The target is the Activator of Hsp90 ATPase homologue 1/2-like C-terminal domain-containing protein from the Terrabacteria group.

Target sequence: MTTKDPNITAAIDGEPVAATLDPAADGYTLTMERQLDHPVDLVWAMLTDPAQLERWSPIVPDRALDSTGPASSRENPDDEPVDVEVLEVSAPTLLVHRWGPHRLTWRLTEEGDGTRLRLEHWFAERAEAPSFGAGWHVCFGGLTAALAHQEVGRAVGPLAMDYGWEQLHTRYADLLGAPTHAG

Starting minibinder sequence: MIKLNFTEEEKKEIRRYIRRYKGISLMGIKFGDGYIFLEPKINHTIVYYFDKDGNLIKEEVFTKEEIAKN

Folding the sequences together gives this model.
Amino acid sequence: MTTKDPNITAAIDGEPVAATLDPAADGYTLTMERQLDHPVDLVWAMLTDPAQLERWSPIVPDRALDSTGPASSRENPDDEPVDVEVLEVSAPTLLVHRWGPHRLTWRLTEEGDGTRLRLEHWFAERAEAPSFGAGWHVCFGGLTAALAHQEVGRAVGPLAMDYGWEQLHTRYADLLGAPTHAG
Amino acid sequence: MIKLNFTEEEKKEIRRYIRRYKGISLMGIKFGDGYIFLEPKINHTIVYYFDKDGNLIKEEVFTKEEIAKN
């Protein structure tokens, strides 16, 4: 099996570089959207079910993210566990959880036979926005491929470099370079 | 076990990134003329350095003792 999945590559290449970055509290919120050709309940499972998340996500929780309270994420037993406590959940449309010192808000809206997914990622340092933009762009390529196929390759962490993360980082940096330009 | 040499000044900057993210696996950080990725483990962090063309050039294990330095 190759380390580069052509279905992930196609999904990445098929999406424009697009995001917004807004000040929020004492940090910034990066917002990204995807239109997915799948029903909301299937997309919801991809965000909440550990067995589905491990197919595409950097976040692999120790339980389903379908109720408030503590949760911890690690992909492999020797990984440093990361706090992913669920702060708010309203299935199948809203999930708010921690990601270490950050916060992720996932919003799903039914649109015809498909689903609009909106990620709001809060973090403290503005300079990190291009890295998260590029990272989520690659991971959403994995999500799109996982929705369509039973077997998918991996594109998280340093594997993202096989999928053009560097060029995406430059493009997101250009997009998000100054708050007045982004907003 | 260090496969590639970062300078001491580079290591100081990398240690700050490791501590800042507190276990989050970063999706990449602009570093020098290229990029680093952090893979946090229970007892160490693996740091990968890629050049501007995407080639993996350095891979170094930072122990918890190394991470705790200034």
């Amino acid at each position: 099996m190759t380390t580069k999945d052509p279905n992930i590559t196609a999904a990445i290449d098929g999406e424009p570089v697009a995001a917004t970055l807004d000040p929020a509290a004492d940090g910034y919120t990066l917002t990204m959207e995807r239109q997915l050709d799948h029903p909301v309940d299937l997309v919801w499972a991809m965000l909440t079910d550990p067995a589905q998340l491990e197919r595409w996500s950097p976040i692999v929780p120790d339980r389903a993210l379908d109720s408030t309270g503590p949760a911890s994420s690690r992909e492999n037993p020797d990984d440093e566990p990361v706090d992913v406590e669920v702060l708010e959940v309203s299935a199948p449309t809203l999930l708010v959880h921690r990601w270490g010192p950050h916060r992720l808000t996932w919003r799903l809206t039914e649109e015809g036979d498909g689903t609009r997914l909106r990620l709001e990622h809060w973090f403290a340092e503005r300079a990190e926005a291009p890295s998260f933009g590029a990272g989520w762009h690659v991971c959403f390529g994995g999500l799109t491929a996982a929705l369509a196929h039973q077997e998918v390759g991996r594109a998280v962490g340093p594997l993202a470099m096989d999928y053009g993360w560097e060029q995406l980082h430059t493009r997101y940096a250009d997009l998000l370079g100054a708050p007045t330009h982004a907003g | 076990m260090i496969k590639l040499n970062f300078t001491e000044e580079e290591k100081k900057e990398i240690r700050r990134y490791i501590r800042r993210y507190k276990g989050i696996s970063l999706m990449g950080i602009k570093f020098g003329d290229g990029y680093i990725f952090l893979e946090p483990k229970i007892n160490h962090t693996i740091v990968y350095y890629f050049d501007k063309d995407g080639n993996l050039i350095k891979e170094e294990v930072f122990t918890k003792e190394e991470i705790a330095k200034n």

Every structure and outcome described here is a computed prediction, not an experimental measurement.

Round 1 changes the binder's F to I at position 50, a strand site that rests against target P158 and M161. The predicted binding call is a large loss. I50 keeps M161 but misses P158, and the binder's F37 loses target W165. A branched side chain probably cannot cover the same surface as a flat ring.

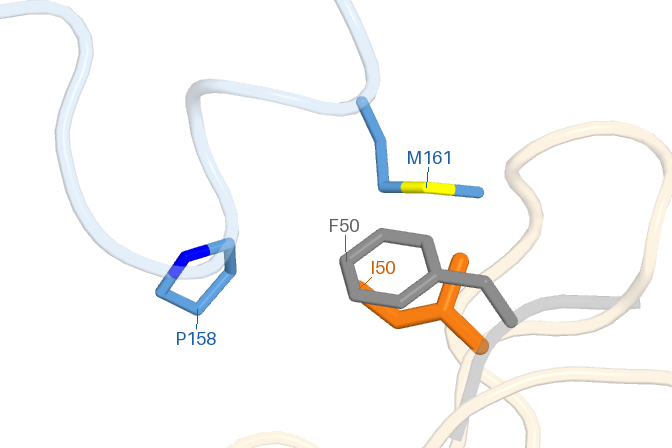
F to I at position 50 beside target P158 and M161, with the old side chain gray, the new one orange and target residues blue. Dashes in these pictures mark polar contacts in a single prediction; the text counts only contacts that most of the models share.

Round 2 changes Y to R at position 35, where the binder's strand lies against W165, E166 and H169 of a target helix. All told, the variant is predicted to bind far more weakly. It cannot be placed on the target with confidence, so its contacts are unknown. Arginine could in principle pair with E166, but charge seems a poor substitute for the ring.

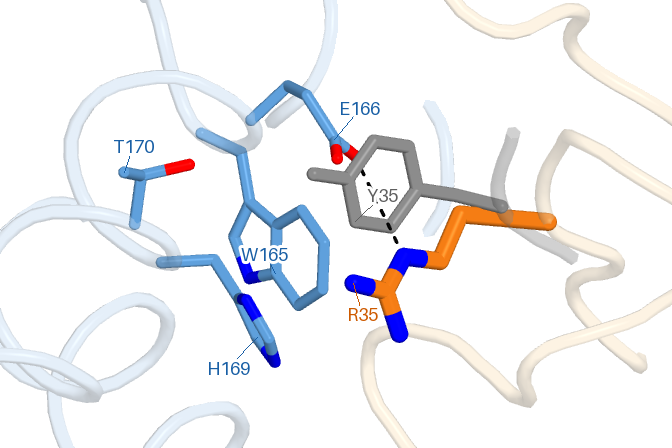
Y to R at position 35, with target W165, E166, H169 and T170.

Round 3 combines F to N at position 37 with I to V at position 42. F37, on a strand, covers target G157, P158, M161 and W165, while loop residue I42 touches target D78 and shares a backbone hydrogen bond with it. The variant is expected to bind much less strongly than the parent sequence. No reliable pose emerges. A small polar group on a largely nonpolar patch is a plausible cause, though the mutations are not separated.

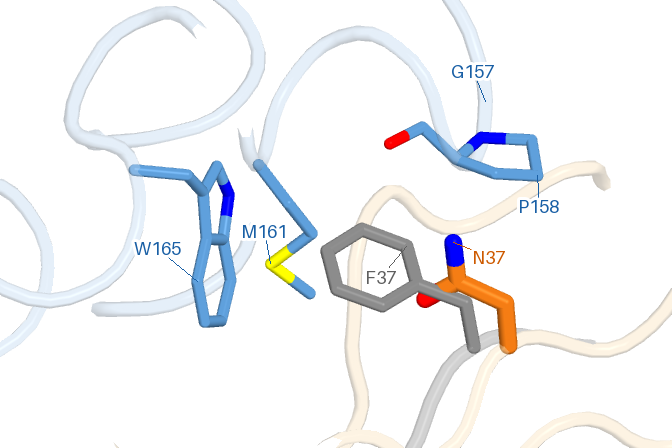
F to N at position 37, with target G157, P158, M161 and W165.

Round 4 pairs F to L at position 37, on that same patch, with K to R at position 52, a loop site grazing target E166. With both installed, the binder is modelled as inferior. L37 holds P158 and M161 but gives up G157 and W165, while R52 still only grazes E166. The reduced coverage at 37 is the likelier explanation.

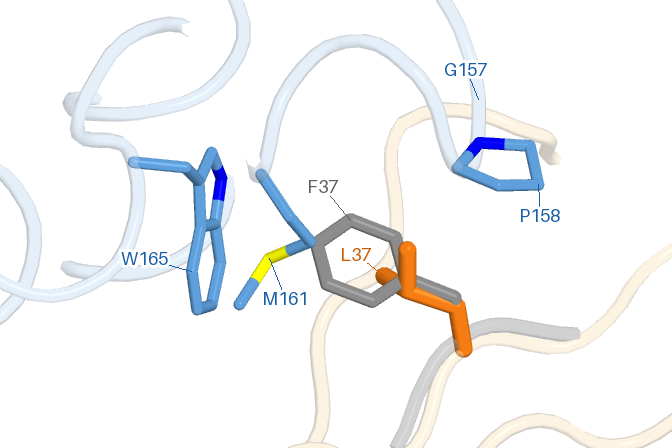
F to L at position 37, with target G157, P158, M161 and W165.

Round 5 again takes F to L at position 37, now with R to K at position 20, a helix site that forms a salt bridge with target E128. The computed call is a loss. K20 touches target E125 and forms salt bridges with both it and E128, while L37 again reaches only P158 and M161. Two weaker variants sharing L37 suggest that the missing ring matters.

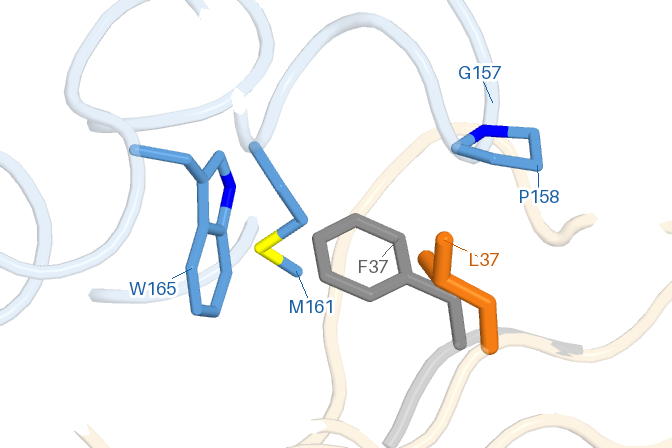
F to L at position 37, shown against target G157, P158, M161 and W165.

Round 6 changes R to Y at position 20, the binder's salt-bridge partner for target E128. Overall, predicted binding is about the same, and the parent sequence stays. Y20 merely brushes target A124, E125 and E128, while binder K30 and K41 pick up target T180 and D79, respectively. The salt bridge appears dispensable, or the new contacts offset it.

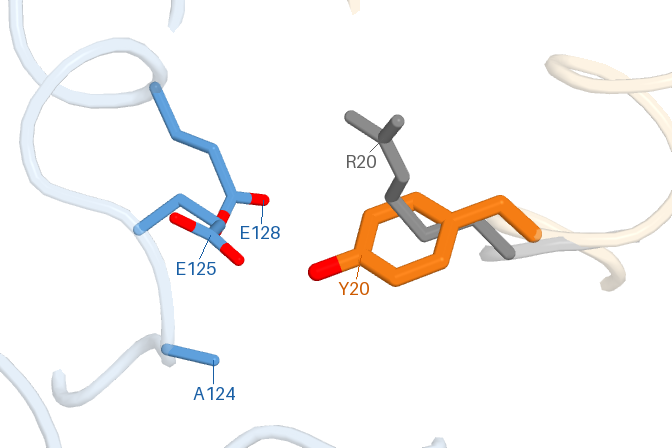
R to Y at position 20, with target A124, E125 and E128.

Round 7 makes F to M at position 37, over the target's P158 patch, and K to N at position 64, a helix site in faint contact with target E80. The variant is predicted to bind less strongly than the parent sequence. M37 retains P158, M161 and W165 but not G157, binder F50 slips off P158, and N64 has no stable contact. Flexible methionine may support this cluster less well than a ring, although position 64 could contribute.

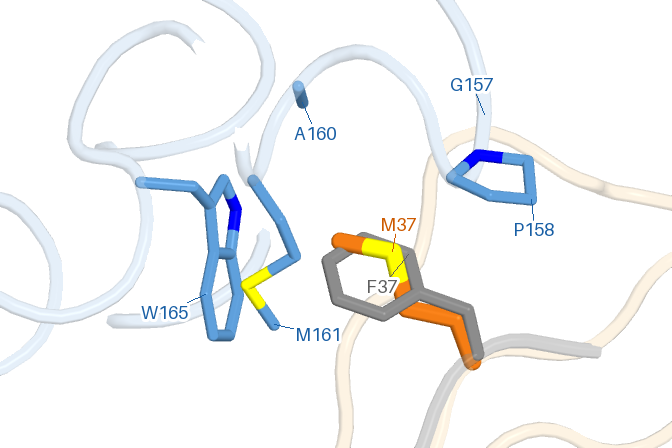
F to M at position 37, with target G157, P158, A160, M161 and W165.

Round 8 changes F to L at position 50, which touches target P158 and M161. With leucine installed, the binder is expected to be inferior. Like isoleucine, it keeps only M161, although the penalty is smaller. Hydrophobicity alone seems insufficient without the reach to P158.

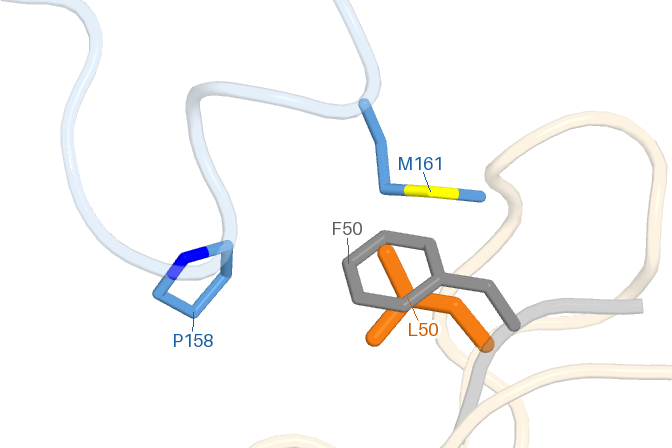
F to L at position 50, with target P158 and M161.

Round 9 changes Y to L at position 35, against target W165, E166 and H169. The modelled call is a large loss. L35 keeps W165 and E166 and adds target M161, but loses H169. Taken with the arginine result, this suggests that the site needs tyrosine's broad ring, and perhaps its hydroxyl.

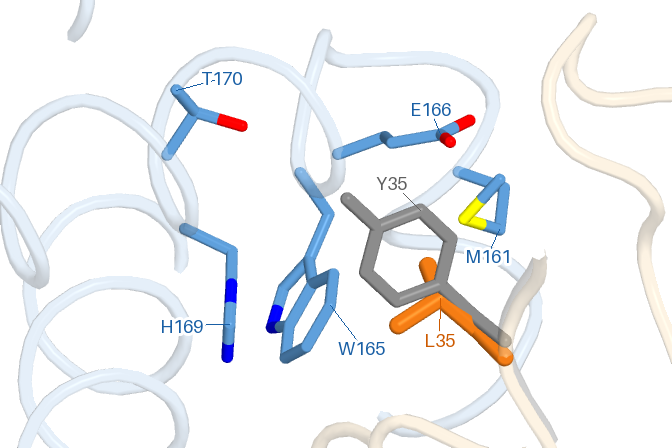
Y to L at position 35, with target M161, W165, E166, H169 and T170.

Round 10 changes F to Y at position 37, adding a hydroxyl to the ring that covers target G157, P158, M161 and W165. On balance, the variant is predicted to bind more weakly. Y37 loses M161 and W165, though binder K30 gains target T180 and H181. Being aromatic is apparently not enough: the polar tip may push the ring out of its nonpolar seat.

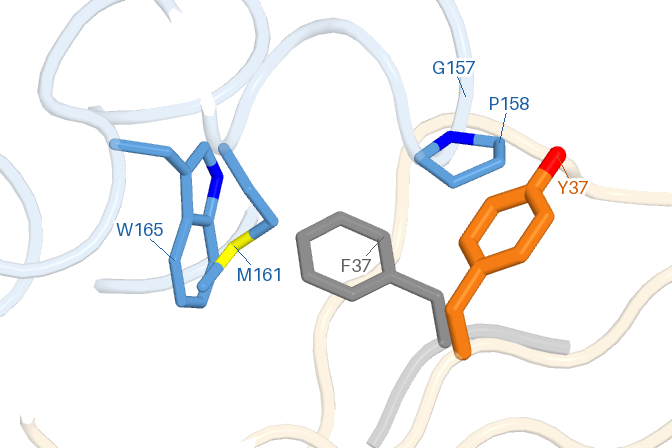
F to Y at position 37, with target G157, P158, M161 and W165.

Round 11 changes K to E at position 30, a loop site that skims target H169. The variant is computed to bind about as strongly as the parent sequence, which is retained. E30 touches target H169, T180 and H181 and hydrogen bonds to H181, including its backbone. These bonds near the target's chain end may do little more than replace bonds to water.

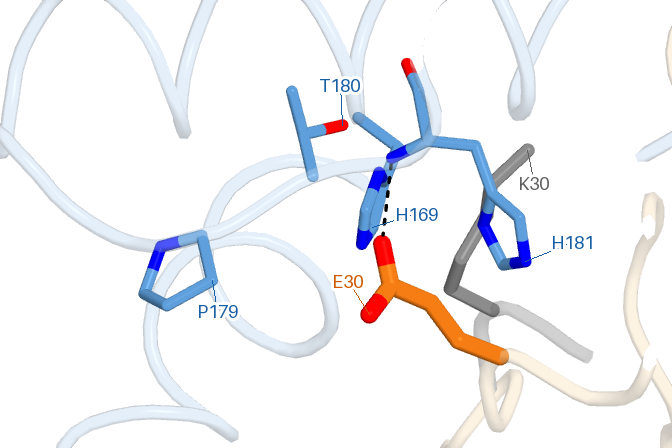
K to E at position 30, with target H169, P179, T180 and H181.

Round 12 makes two loop mutations, L to A at position 26 and I to M at position 29. L26 has no lasting target contact, and I29 lightly touches target S131 and W165. With these installed, the binder is predicted to be superior, and it becomes the parent sequence. A26 sits against target P58 and makes a backbone-to-backbone hydrogen bond with target G157, while M29 keeps the same light contacts. The smaller side chain may let the loop settle closer, but neither mutation is tested alone.

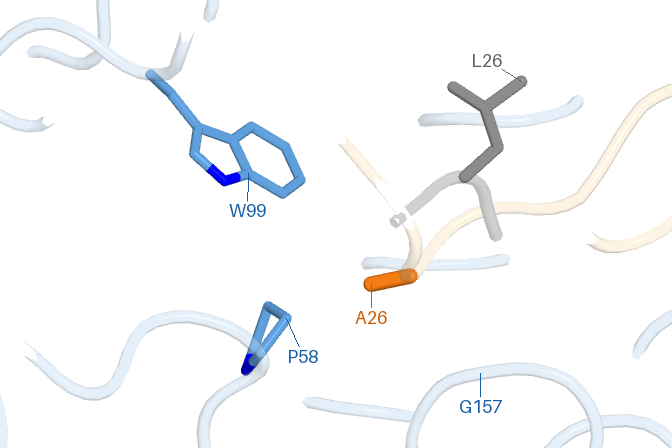
L to A at position 26, with the old binder overlaid on the new pose beside target P58, W99 and G157.

Round 13 combines K to E at position 22 with K to T at position 41, both in loops. K22 grazes target P101, and K41 lies against target D78 and D79, forming salt bridges with both. The predicted call is a loss. E22 now rests on P101, but T41 only brushes the target's D78, D79 and E80. Losing the salt bridges and making the binder more negative near this acidic loop probably hurts, though the blame cannot be divided.

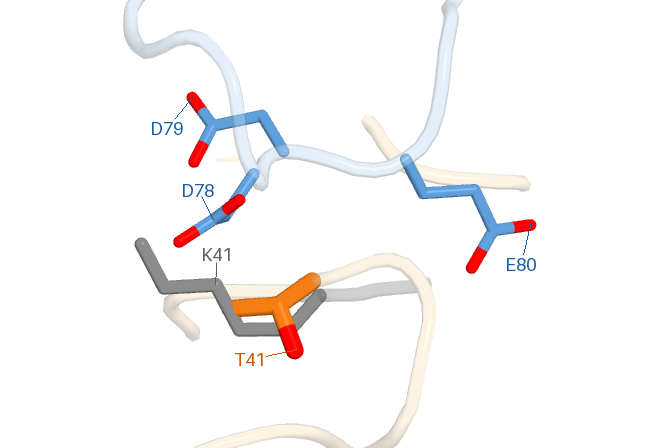
K to T at position 41, with target D78, D79 and E80.

Round 14 makes S to P at position 25, a loop site that skims target G157, and K to L at position 64, which has no stable contact in the parent sequence. All told, the variant is expected to bind more strongly, and both mutations carry forward. P25 takes over target W99 and H102 from binder I24, while L64 makes no lasting contact. Binder K22 gains a salt bridge with target E80, and binder R20 loses its bridge with E128. Proline may stiffen the loop while offering a nonpolar face to the target's rings, but its effect is not isolated.

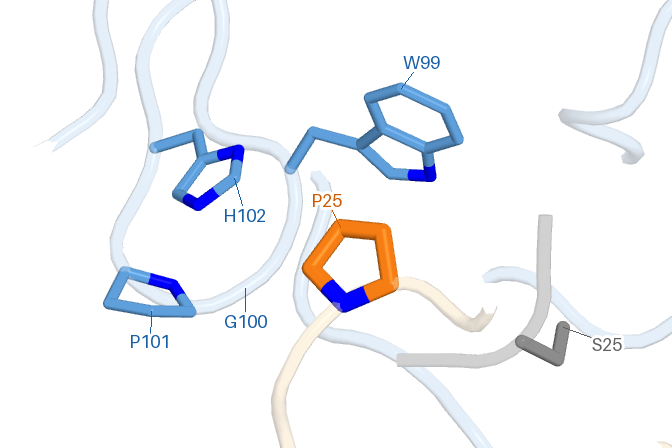
S to P at position 25, with the old binder overlaid on the new pose beside target W99, G100, P101 and H102.

Round 15 pairs I to L at position 42 with Y to F at position 48. I42 touches target D78 and bonds to its backbone, and strand residue Y48 rests on target P158. The variant is modelled as binding less strongly than the parent sequence. Both new residues keep those interactions, and binder P25 even adds target V82, so the contacts do not explain the drop.

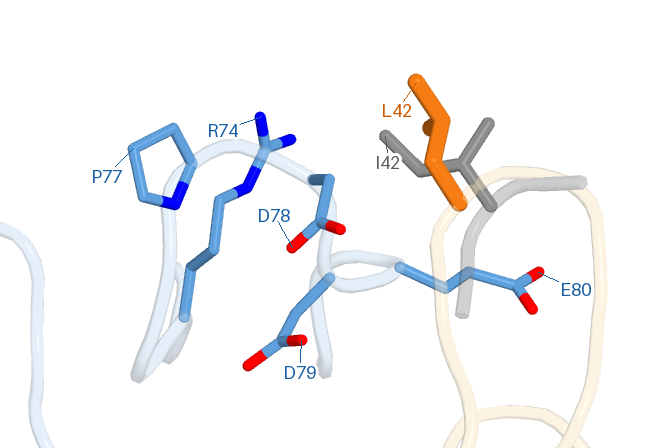
I to L at position 42, with target R74, P77, D78, D79 and E80.

Round 16 changes N to D at position 70, the binder's C-terminal residue, which has no persistent target contact. With aspartate installed, the binder is predicted to be superior and becomes the parent sequence. D70 also stays clear of the target, but binder M27 gains contact with target W99 and W136 and a backbone hydrogen bond to W165. Any effect is presumably indirect, and the contacts do not reveal how it arises.

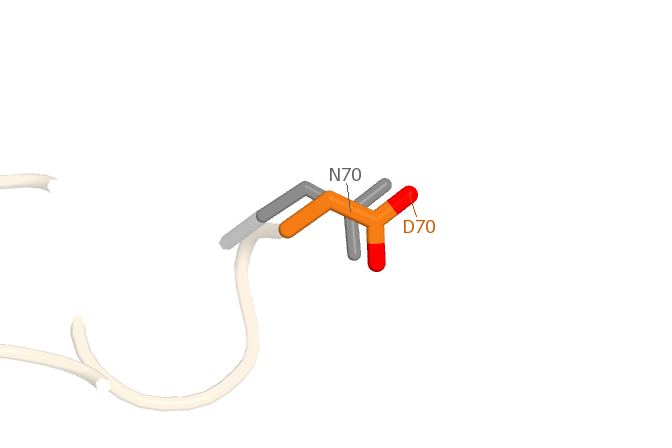
N to D at position 70, with no target residue near enough to draw.

Round 17 combines G to K at position 23, a loop site grazing target E80, G100 and P101, with F to M at position 50, against target P158 and M161. The computed call is a large loss. K23 forms a salt bridge with E80, but M50 misses P158, as isoleucine and leucine did. That gap probably contributes, and the loop may also need glycine's flexibility.

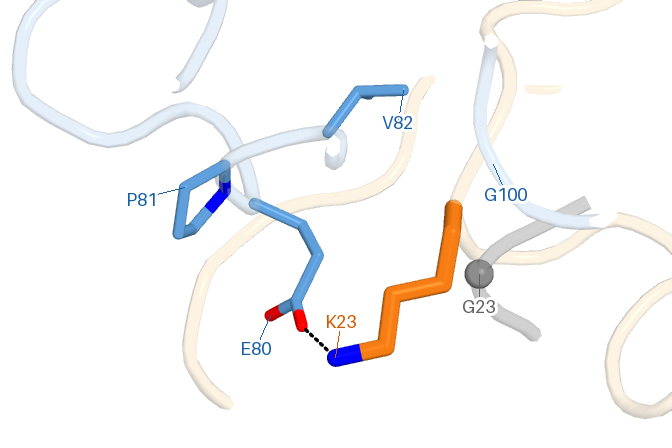
G to K at position 23, with target E80, P81, V82 and G100.

The best design is the round 16 variant, which carries P25, A26, M29, L64 and D70. It is predicted to bind far better than the starting design, with a confidently modelled interface.

Final sequence: MIKLNFTEEEKKEIRRYIRRYKGIPAMGMKFGDGYIFLEPKINHTIVYYFDKDGNLIKEEVFTLEEIAKD

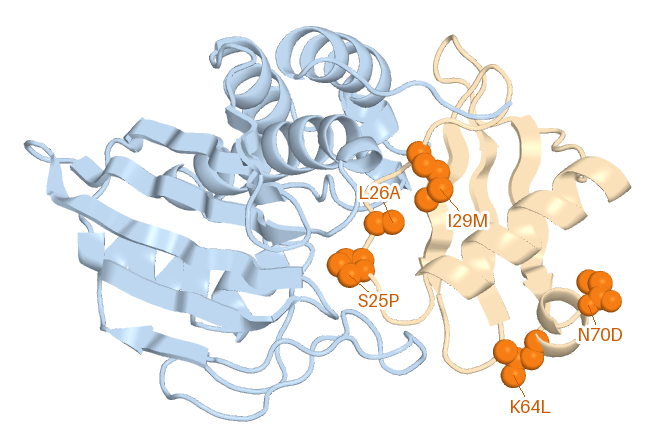
The final complex, with the target pale blue, the binder pale orange and side chains that differ from the start as orange spheres.

The predictions favor an aromatic cluster on the binder's strands: Y35 against target W165, E166 and H169, F37 across G157, P158, M161 and W165, and F50 spanning P158 and M161. Every variant that replaces one of these is predicted to bind worse, even with tyrosine at 37. Binder Y48, also on P158, is best retained along with I42, since those two are changed only together.

In the binder's loop, the models favor compact P25 and A26, each introduced alongside another mutation, with P25 on target W99 and H102. Nonpolar M27 lies against target W99, F132, G135 and W136, and G23 is safest left as glycine. The target's acidic D78, D79 and E80 appear to suit lysines at binder positions 41 and 22, plus backbone hydrogen bonds from P40 and I42. Binder positions 20 and 30 look more tolerant. Above all, the predictions argue against giving up ring coverage of the target's nonpolar patch or stripping positive charge from beside its acidic loop.